The target is a gammaproteobacterial protein containing a C-terminal domain of the kind found in the transcription elongation factors GreA and GreB. Its site spans helices, strands and loops, mixing charged side chains with aromatic and aliphatic patches.

Target sequence: MFLDSLYQALIAYAENRVKVAQEAAAQARSAATNTESVAETKWDTFGLENSYLAHGQSVRVAECEADLAYFRKFTFADSEEVTLGSVFEVEREDGWSKVVILSQCCGGGEFECQAKSVLLVTPQTPLGKSLLGKEEGDELVMKRRGEQLDAEIVRIFLEQD

The starting binder has 63 residues and three helices: SEEERRFKIYAEALYDMARELVLAEYFDFDEEQKKELRKIVKEYLENGKTVKEFEKELKKLVD

Modelled complex:
Amino acid sequence: MFLDSLYQALIAYAENRVKVAQEAAAQARSAATNTESVAETKWDTFGLENSYLAHGQSVRVAECEADLAYFRKFTFADSEEVTLGSVFEVEREDGWSKVVILSQCCGGGEFECQAKSVLLVTPQTPLGKSLLGKEEGDELVMKRRGEQLDAEIVRIFLEQD
Amino acid sequence: SEEERRFKIYAEALYDMARELVLAEYFDFDEEQKKELRKIVKEYLENGKTVKEFEKELKKLVD
Repeated sequence: MFLDSLYQALIAYAENRVKVAQEAAAQARSAATNTESVAETKWDTFGLENSYLAHGQSVRVAECEADLAYFRKFTFADSEEVTLGSVFEVEREDGWSKVVILSQCCGGGEFECQAKSVLLVTPQTPLGKSLLGKEEGDELVMKRRGEQLDAEIVRIFLEQD
Repeated sequence: SEEERRFKIYAEALYDMARELVLAEYFDFDEEQKKELRKIVKEYLENGKTVKEFEKELKKLVD
């Protein structure tokens, strides 16, 4: 039930990322053509920089499309230990709380599902590395603005969730 | 209104990309930091700052 809704929300998030990236790439290319009028000064300052940014936006579109393709094949892990594909809830001592999906793509992505805040984390990041192999009830240390804060895995979602 | 719409679309895409780059290494991004990132994005787009200057501001944001 929750995991089904979570998957739907994840796909919607990935689809929207593609849409936003595609629109931005189209806008950046239009601004970089050097065919716009002098009267459009706010956008004219982006001429040379917009060419660089348009290239970055095309790379971003490709990344978002690959991410969507990845998630269309993605299935949540059914493991009592955090592994790739796991869905689990982390609570930190200062009140920060997230449902975390450990995935290969979209590290740092955020969305909401059924009033829960969801964060995507990849296993290559310091946070992702610290989460691998942990079990429900295990603790970890998270860094925030130079401070070290204790956090706990309070729940791991399994197939029936 | 059309130019305002284009600017909003572009700013939001750049904000999303920058936020994900920051969060890929730093897991926590509170509402104050999100507000500051939106200011950094707006300044970059409006004032023609370099990519290097933009990247420096992103790093300061998480320190």

All structures here are predicted, and every outcome is computed from them rather than measured. Each step makes one or more substitutions in the reference, the best binder so far.

Step 1. What does R6->Y + D28->V do? Binder R6, in helix 1, only grazes target Q27, S30 and A31. The binder's loop residue D28 forms salt bridges with target R92 and R144 and a hydrogen bond to W96.

Result: The variant comes out behind in the prediction, with no reliable placement on the target, and is dropped. Valine cannot replace the aspartate's polar bonds, a plausible cause, though the two substitutions are not separated.

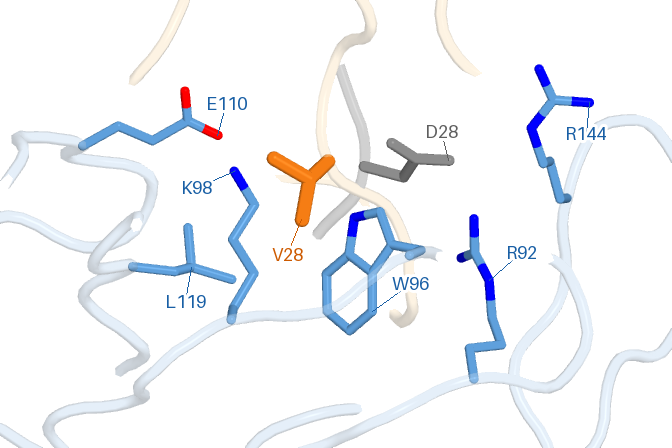
D28->V near target R92, W96 and R144, with the old side chain gray, the new one orange and target residues blue. Only one of the repeated predictions is pictured each time, with dashes for its possible hydrogen bonds; the text goes by what most predictions agree on, which may be fewer bonds.

Step 2. Binder L45, in helix 2, rests against target F46. How does L45->F fare?

Result: Predicted affinity falls, so leucine stays. The model finds no dependable arrangement for the complex. Aromatic rings can pair well, but this spot may lack room for a larger, stiffer side chain.

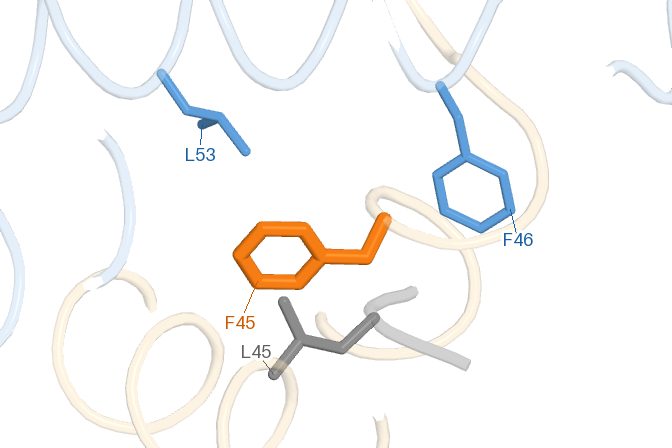
L45->F beside target F46 and L53.

Step 3. Binder E46, next along helix 2, lightly brushes target T45 and F46. What happens when E46->R reverses its charge?

Result: Predicted affinity is about the same, and the reference stands. The binder shifts on the target, and R46 has no lasting partner, suggesting that charge here matters little.

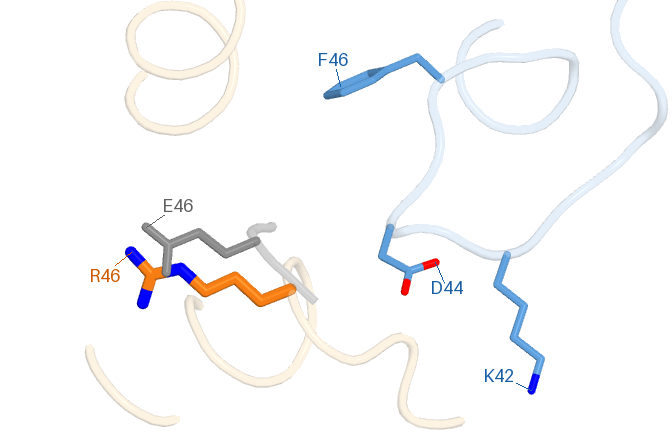
E46->R with target K42, D44 and F46.

Step 4. What follows from E3->K + D30->N? In the binder, E3 of helix 1 lies against target W43, while loop residue D30 makes salt bridges to target R144 and R145.

Result: The pair is expected to hurt and is set aside. The binding geometry becomes uncertain. Neutral asparagine gives up the attraction to the arginines, which may explain the loss, but the new lysine could contribute too.

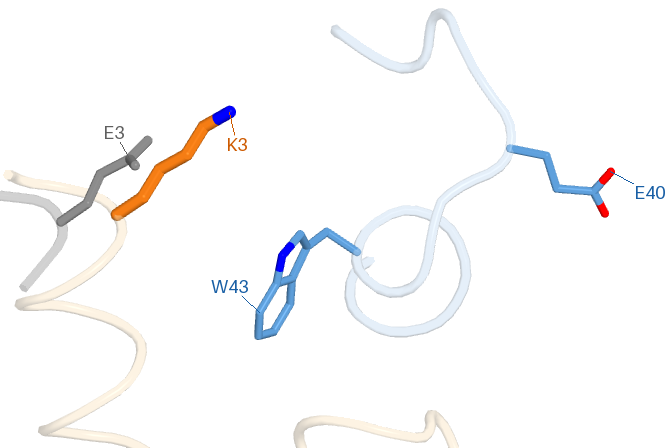
E3->K next to target E40 and W43.

Step 5. In binder helix 1, F7 leans on target W43, and E20 hydrogen-bonds to target Y13 while pairing with R17 and R60. Where does F7->Y + E20->R lead?

Result: This is expected to be a weaker binder, and it is not kept. No clear docking emerges. Placing arginine between target arginines probably turns attraction into repulsion, although the tyrosine's effect is unknown.

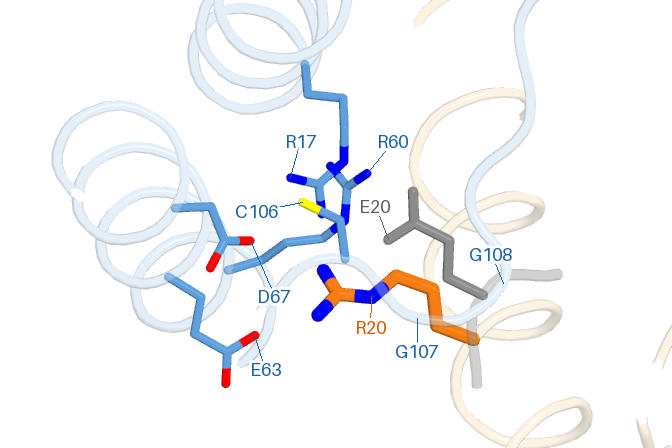
E20->R among target R17, R60, E63 and G108.

Step 6. What about R6->P alone, at the helix 1 position that skims target Q27, S30 and A31?

Result: The modelled interface deteriorates, and arginine remains. The variant cannot be placed with confidence. Proline lacks the backbone hydrogen that a helix uses for bonding, so it may distort helix 1.

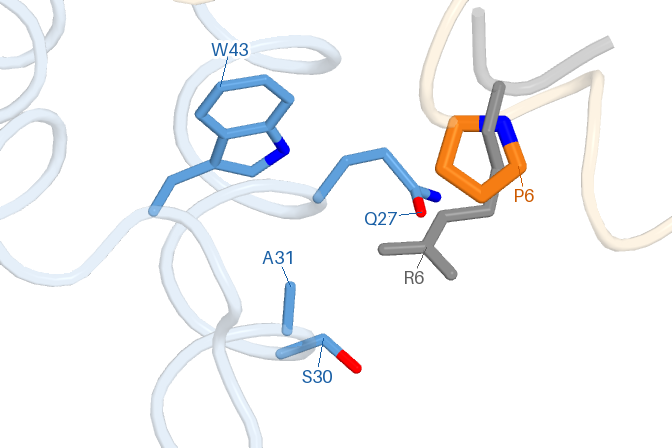
R6->P near target Q27, S30, A31 and W43.

Step 7. Binder R19, in helix 1, forms a salt bridge with target E110, and binder V51, in helix 3, touches target Y52. What comes of R19->L + V51->L?

Result: Predicted affinity drops, and neither substitution is carried forward. With no trustworthy bound structure, the cause could be the lost charge pair, crowding by the larger residue at position 51, or both.

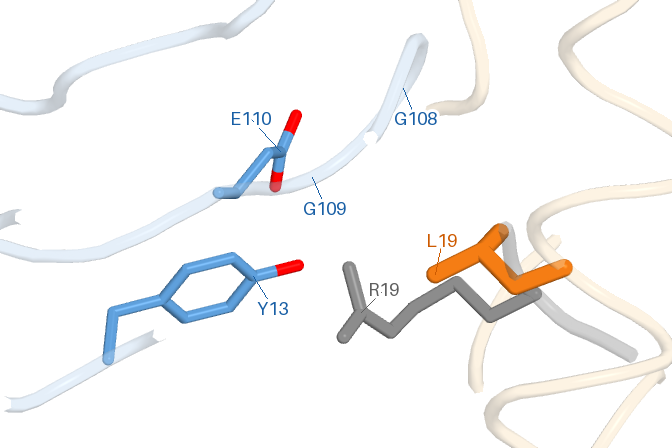
R19->L with target Y13, G108, G109 and E110.

Step 8. Binder E32, in helix 2, has no regular contact with the target. Does E32->I matter?

Result: It is expected to hurt, so glutamate stays. The binder's position becomes doubtful, and the contacts offer no explanation.

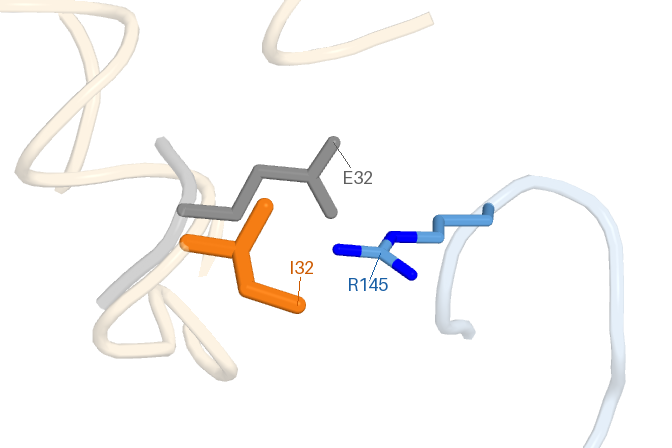
E32->I and target R145.

Step 9. How does the binder respond to E25->G + E46->S? Its E25, in helix 1, has no consistent target partner, and its E46 only just reaches target T45 and F46.

Result: The design comes out behind in the prediction, without a settled binding mode, and is discarded. Since position 46 tolerates arginine, suspicion leans toward glycine loosening helix 1, but serine is not cleared.

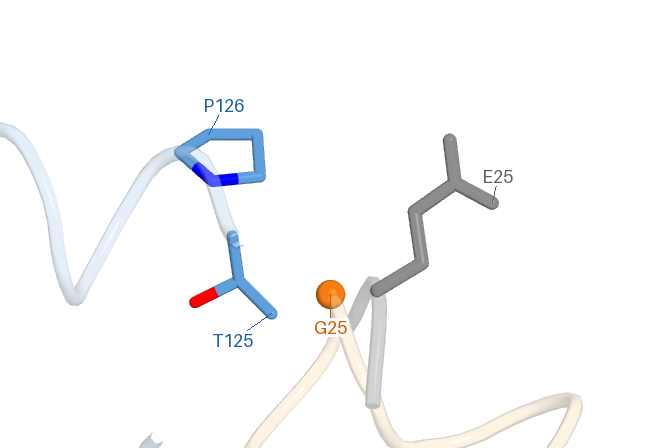
E25->G near target T125 and P126.

Step 10. In binder helix 1, M17 lies against target R60, while L21 makes no persistent contact. What does M17->Q + L21->K bring?

Result: Predicted affinity rises, and this becomes the reference. Binder Q17 hydrogen-bonds to target Q57, while K21 has no steady partner at this stage. A neutral amide may suit these polar surroundings better than methionine, though the gain belongs to the pair.

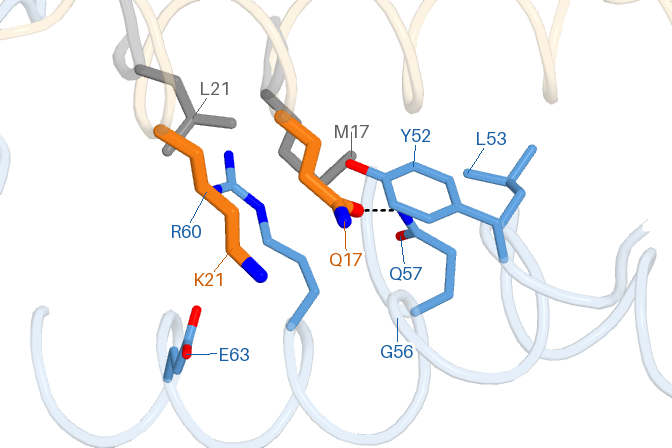
M17->Q + L21->K with target Y52, L53, Q57 and R60.

Step 11. Binder Y44, in helix 2, makes glancing contact with target N50 and Y52. What is the effect of Y44->P?

Result: The modelled interface deteriorates sharply, and tyrosine is retained. No convincing complex is predicted. Such light contacts seem too little to account for the loss, so proline probably disrupts the helix.

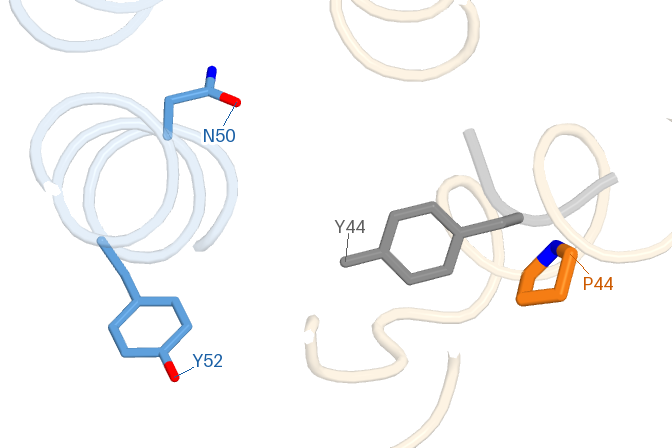
Y44->P beside target N50 and Y52.

Step 12. Binder E3 now sits against target T41 and W43. What does an aromatic ring do there, in E3->Y?

Result: The prediction is roughly level, leaving the reference unchanged. Binder Y3 keeps the contact with target W43 but not T41, so a negative charge appears dispensable here.

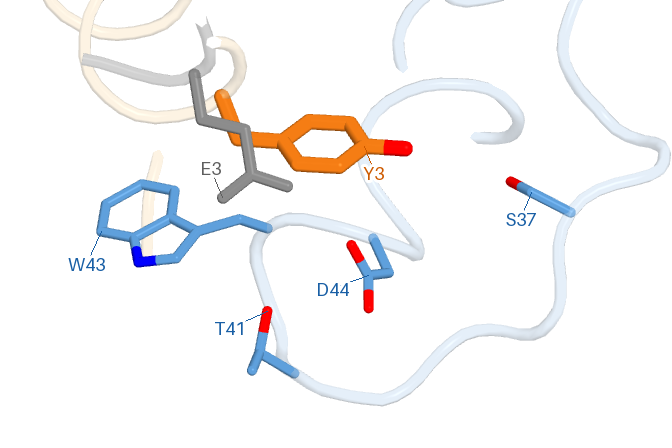
E3->Y with target S37, T41, W43 and D44.

Step 13. Binder F29 lies in the loop after helix 1, with no sustained target contact. Does F29->L make a difference?

Result: The variant comes out far ahead in the prediction and takes over as the reference. L29 has no steady contact either, but elsewhere binder R6 now meets target A31, binder E20 meets target G108, and binder A24 meets target G107. The effect looks indirect: a smaller loop residue may let helix 1 seat more closely.

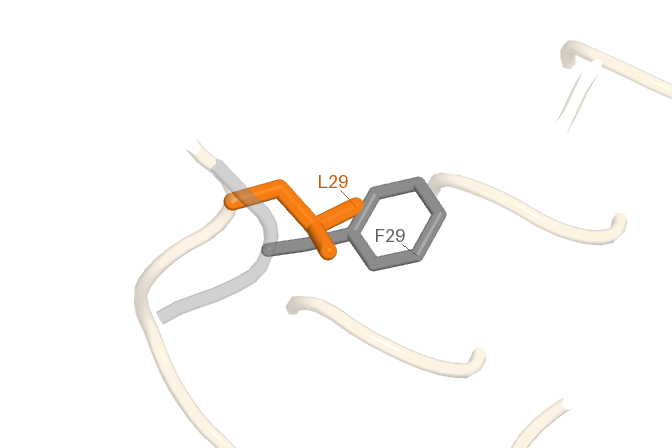
F29->L, with no target residue near enough to be drawn.

Step 14. In this reference, binder Q17 rests against target R60. How does Q17->K turn out?

Result: Predicted affinity falls steeply, and glutamine stays. The model cannot settle on a placement. Methionine and glutamine are both uncharged, whereas lysine brings a positive charge next to the arginine, making repulsion the likely reason.

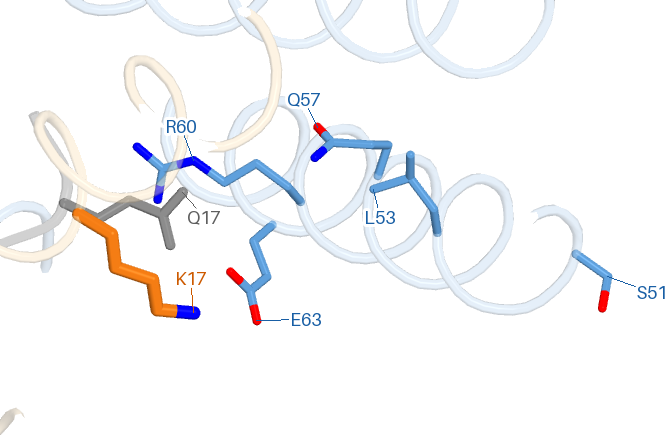
Q17->K near target L53, Q57, R60 and E63.

Step 15. Binder D16, in helix 1, hardly reaches target V20. What changes with D16->Q?

Result: The modelled interface improves, and the substitution joins the reference. Q16 now nestles against target V20. Binder Y10 gains contact with target A24, while binder R6 loses its packing against target A31. A longer, uncharged side chain probably covers the nonpolar valine more comfortably than aspartate does.

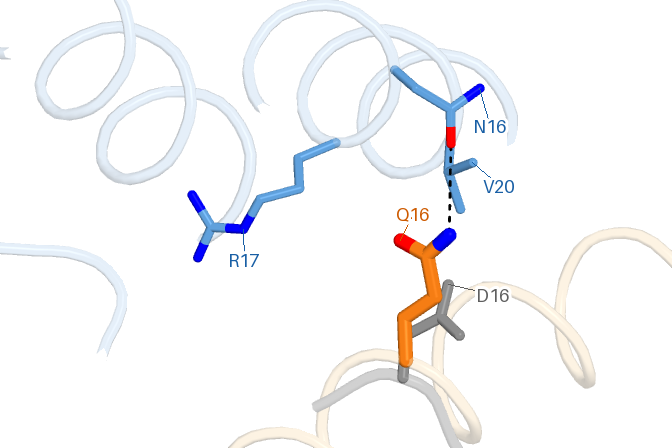
D16->Q alongside target N16, R17 and V20.

Step 16. Binder K34, in helix 2, forms a salt bridge with target E110. What happens with K34->R, which keeps the charge?

Result: Predicted affinity hardly moves, so lysine is kept. R34 preserves the bridge but sits near the positive target K98. Salt bridges also appear from binder R19 to target E110 and from binder D30 to target R145. The added attraction and repulsion may cancel.

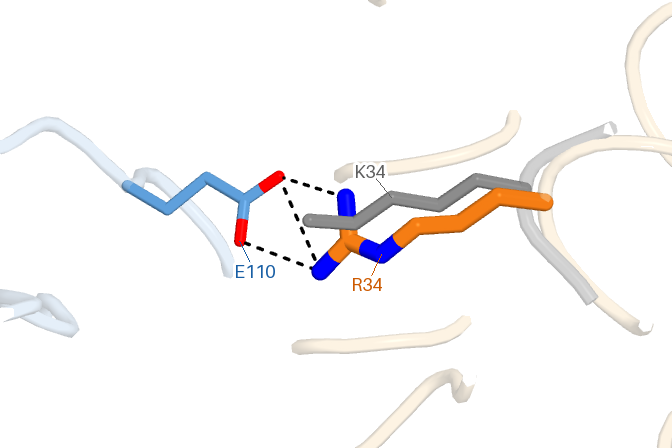
K34->R and target E110.

Step 17. The binder's loop residue F27 sits against target L119, V121, L127 and M142, and its terminal D63 grazes target R145. What does F27->I + D63->Q do?

Result: This is expected to be a much weaker binder, and the reference holds. I27 still reaches target L127 and M142 but loses L119 and V121, while Q63 remains marginal. Binder L58 also comes away from target Y52, though binder R19 gains a salt bridge to target E110. Isoleucine likely underfills the hydrophobic patch, but it is not tested alone.

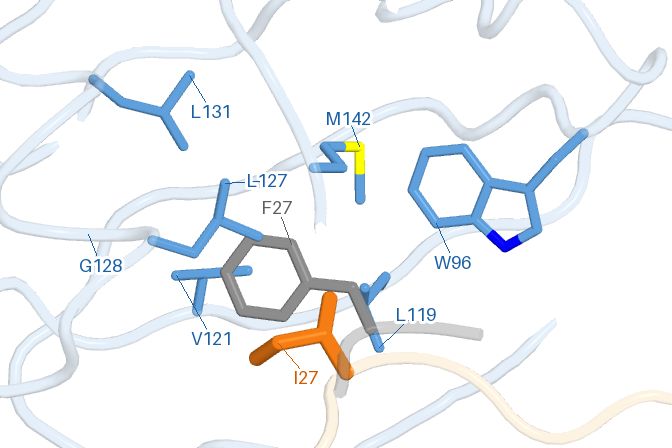
F27->I among target W96, L119, V121, L127 and M142.

The best design is the one from step 15, carrying D16->Q + M17->Q + L21->K + F29->L. It comes out far ahead of the start in the prediction, with a confidently modelled interface.

Final sequence: SEEERRFKIYAEALYQQAREKVLAEYFDLDEEQKKELRKIVKEYLENGKTVKEFEKELKKLVD

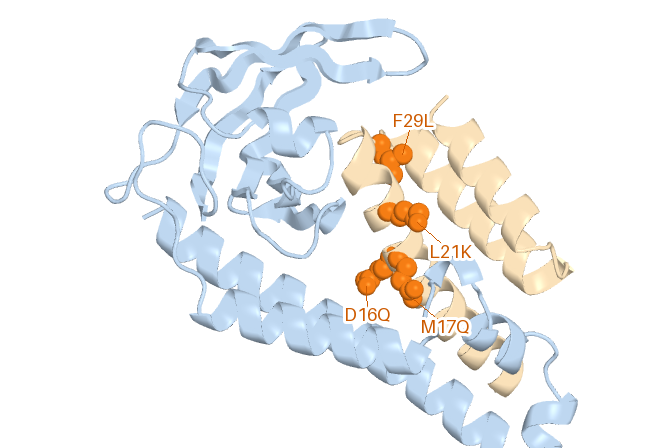
The final complex, with the target pale blue, the binder pale orange and side chains that differ from the start as orange spheres.

What does this target want from a binder? The predictions favor a long first helix with nonpolar and aromatic side chains at one end: binder F7 and Y10 against target W43, I9 against target A24, and L14 against target L53. Binder R6 adds a salt bridge to target D44. Farther along, they favor uncharged residues such as glutamine at binder positions 16 and 17, facing target V20 and R60.

The target's arginines are met by acids in the model, with binder E20 pairing with target R17 and R60, D28 with target R92 and R144, and D30 with target R144. Target E110 accepts either lysine or arginine at binder position 34. In the binder's loop, the predictions favor a large aromatic at 27 for the hydrophobic patch, but leucine over phenylalanine at 29. Binder Y44 covers target F46 and N50, while binder K21, F54, E55 and L58 gather around target Y52.

The predictions argue against proline in the helices and, in the binder, lysine at 17, isoleucine at 32 and phenylalanine at 45. Less directly, since the evidence comes from paired substitutions, they also discourage shrinking binder F27 or removing the acids that face the target's arginines.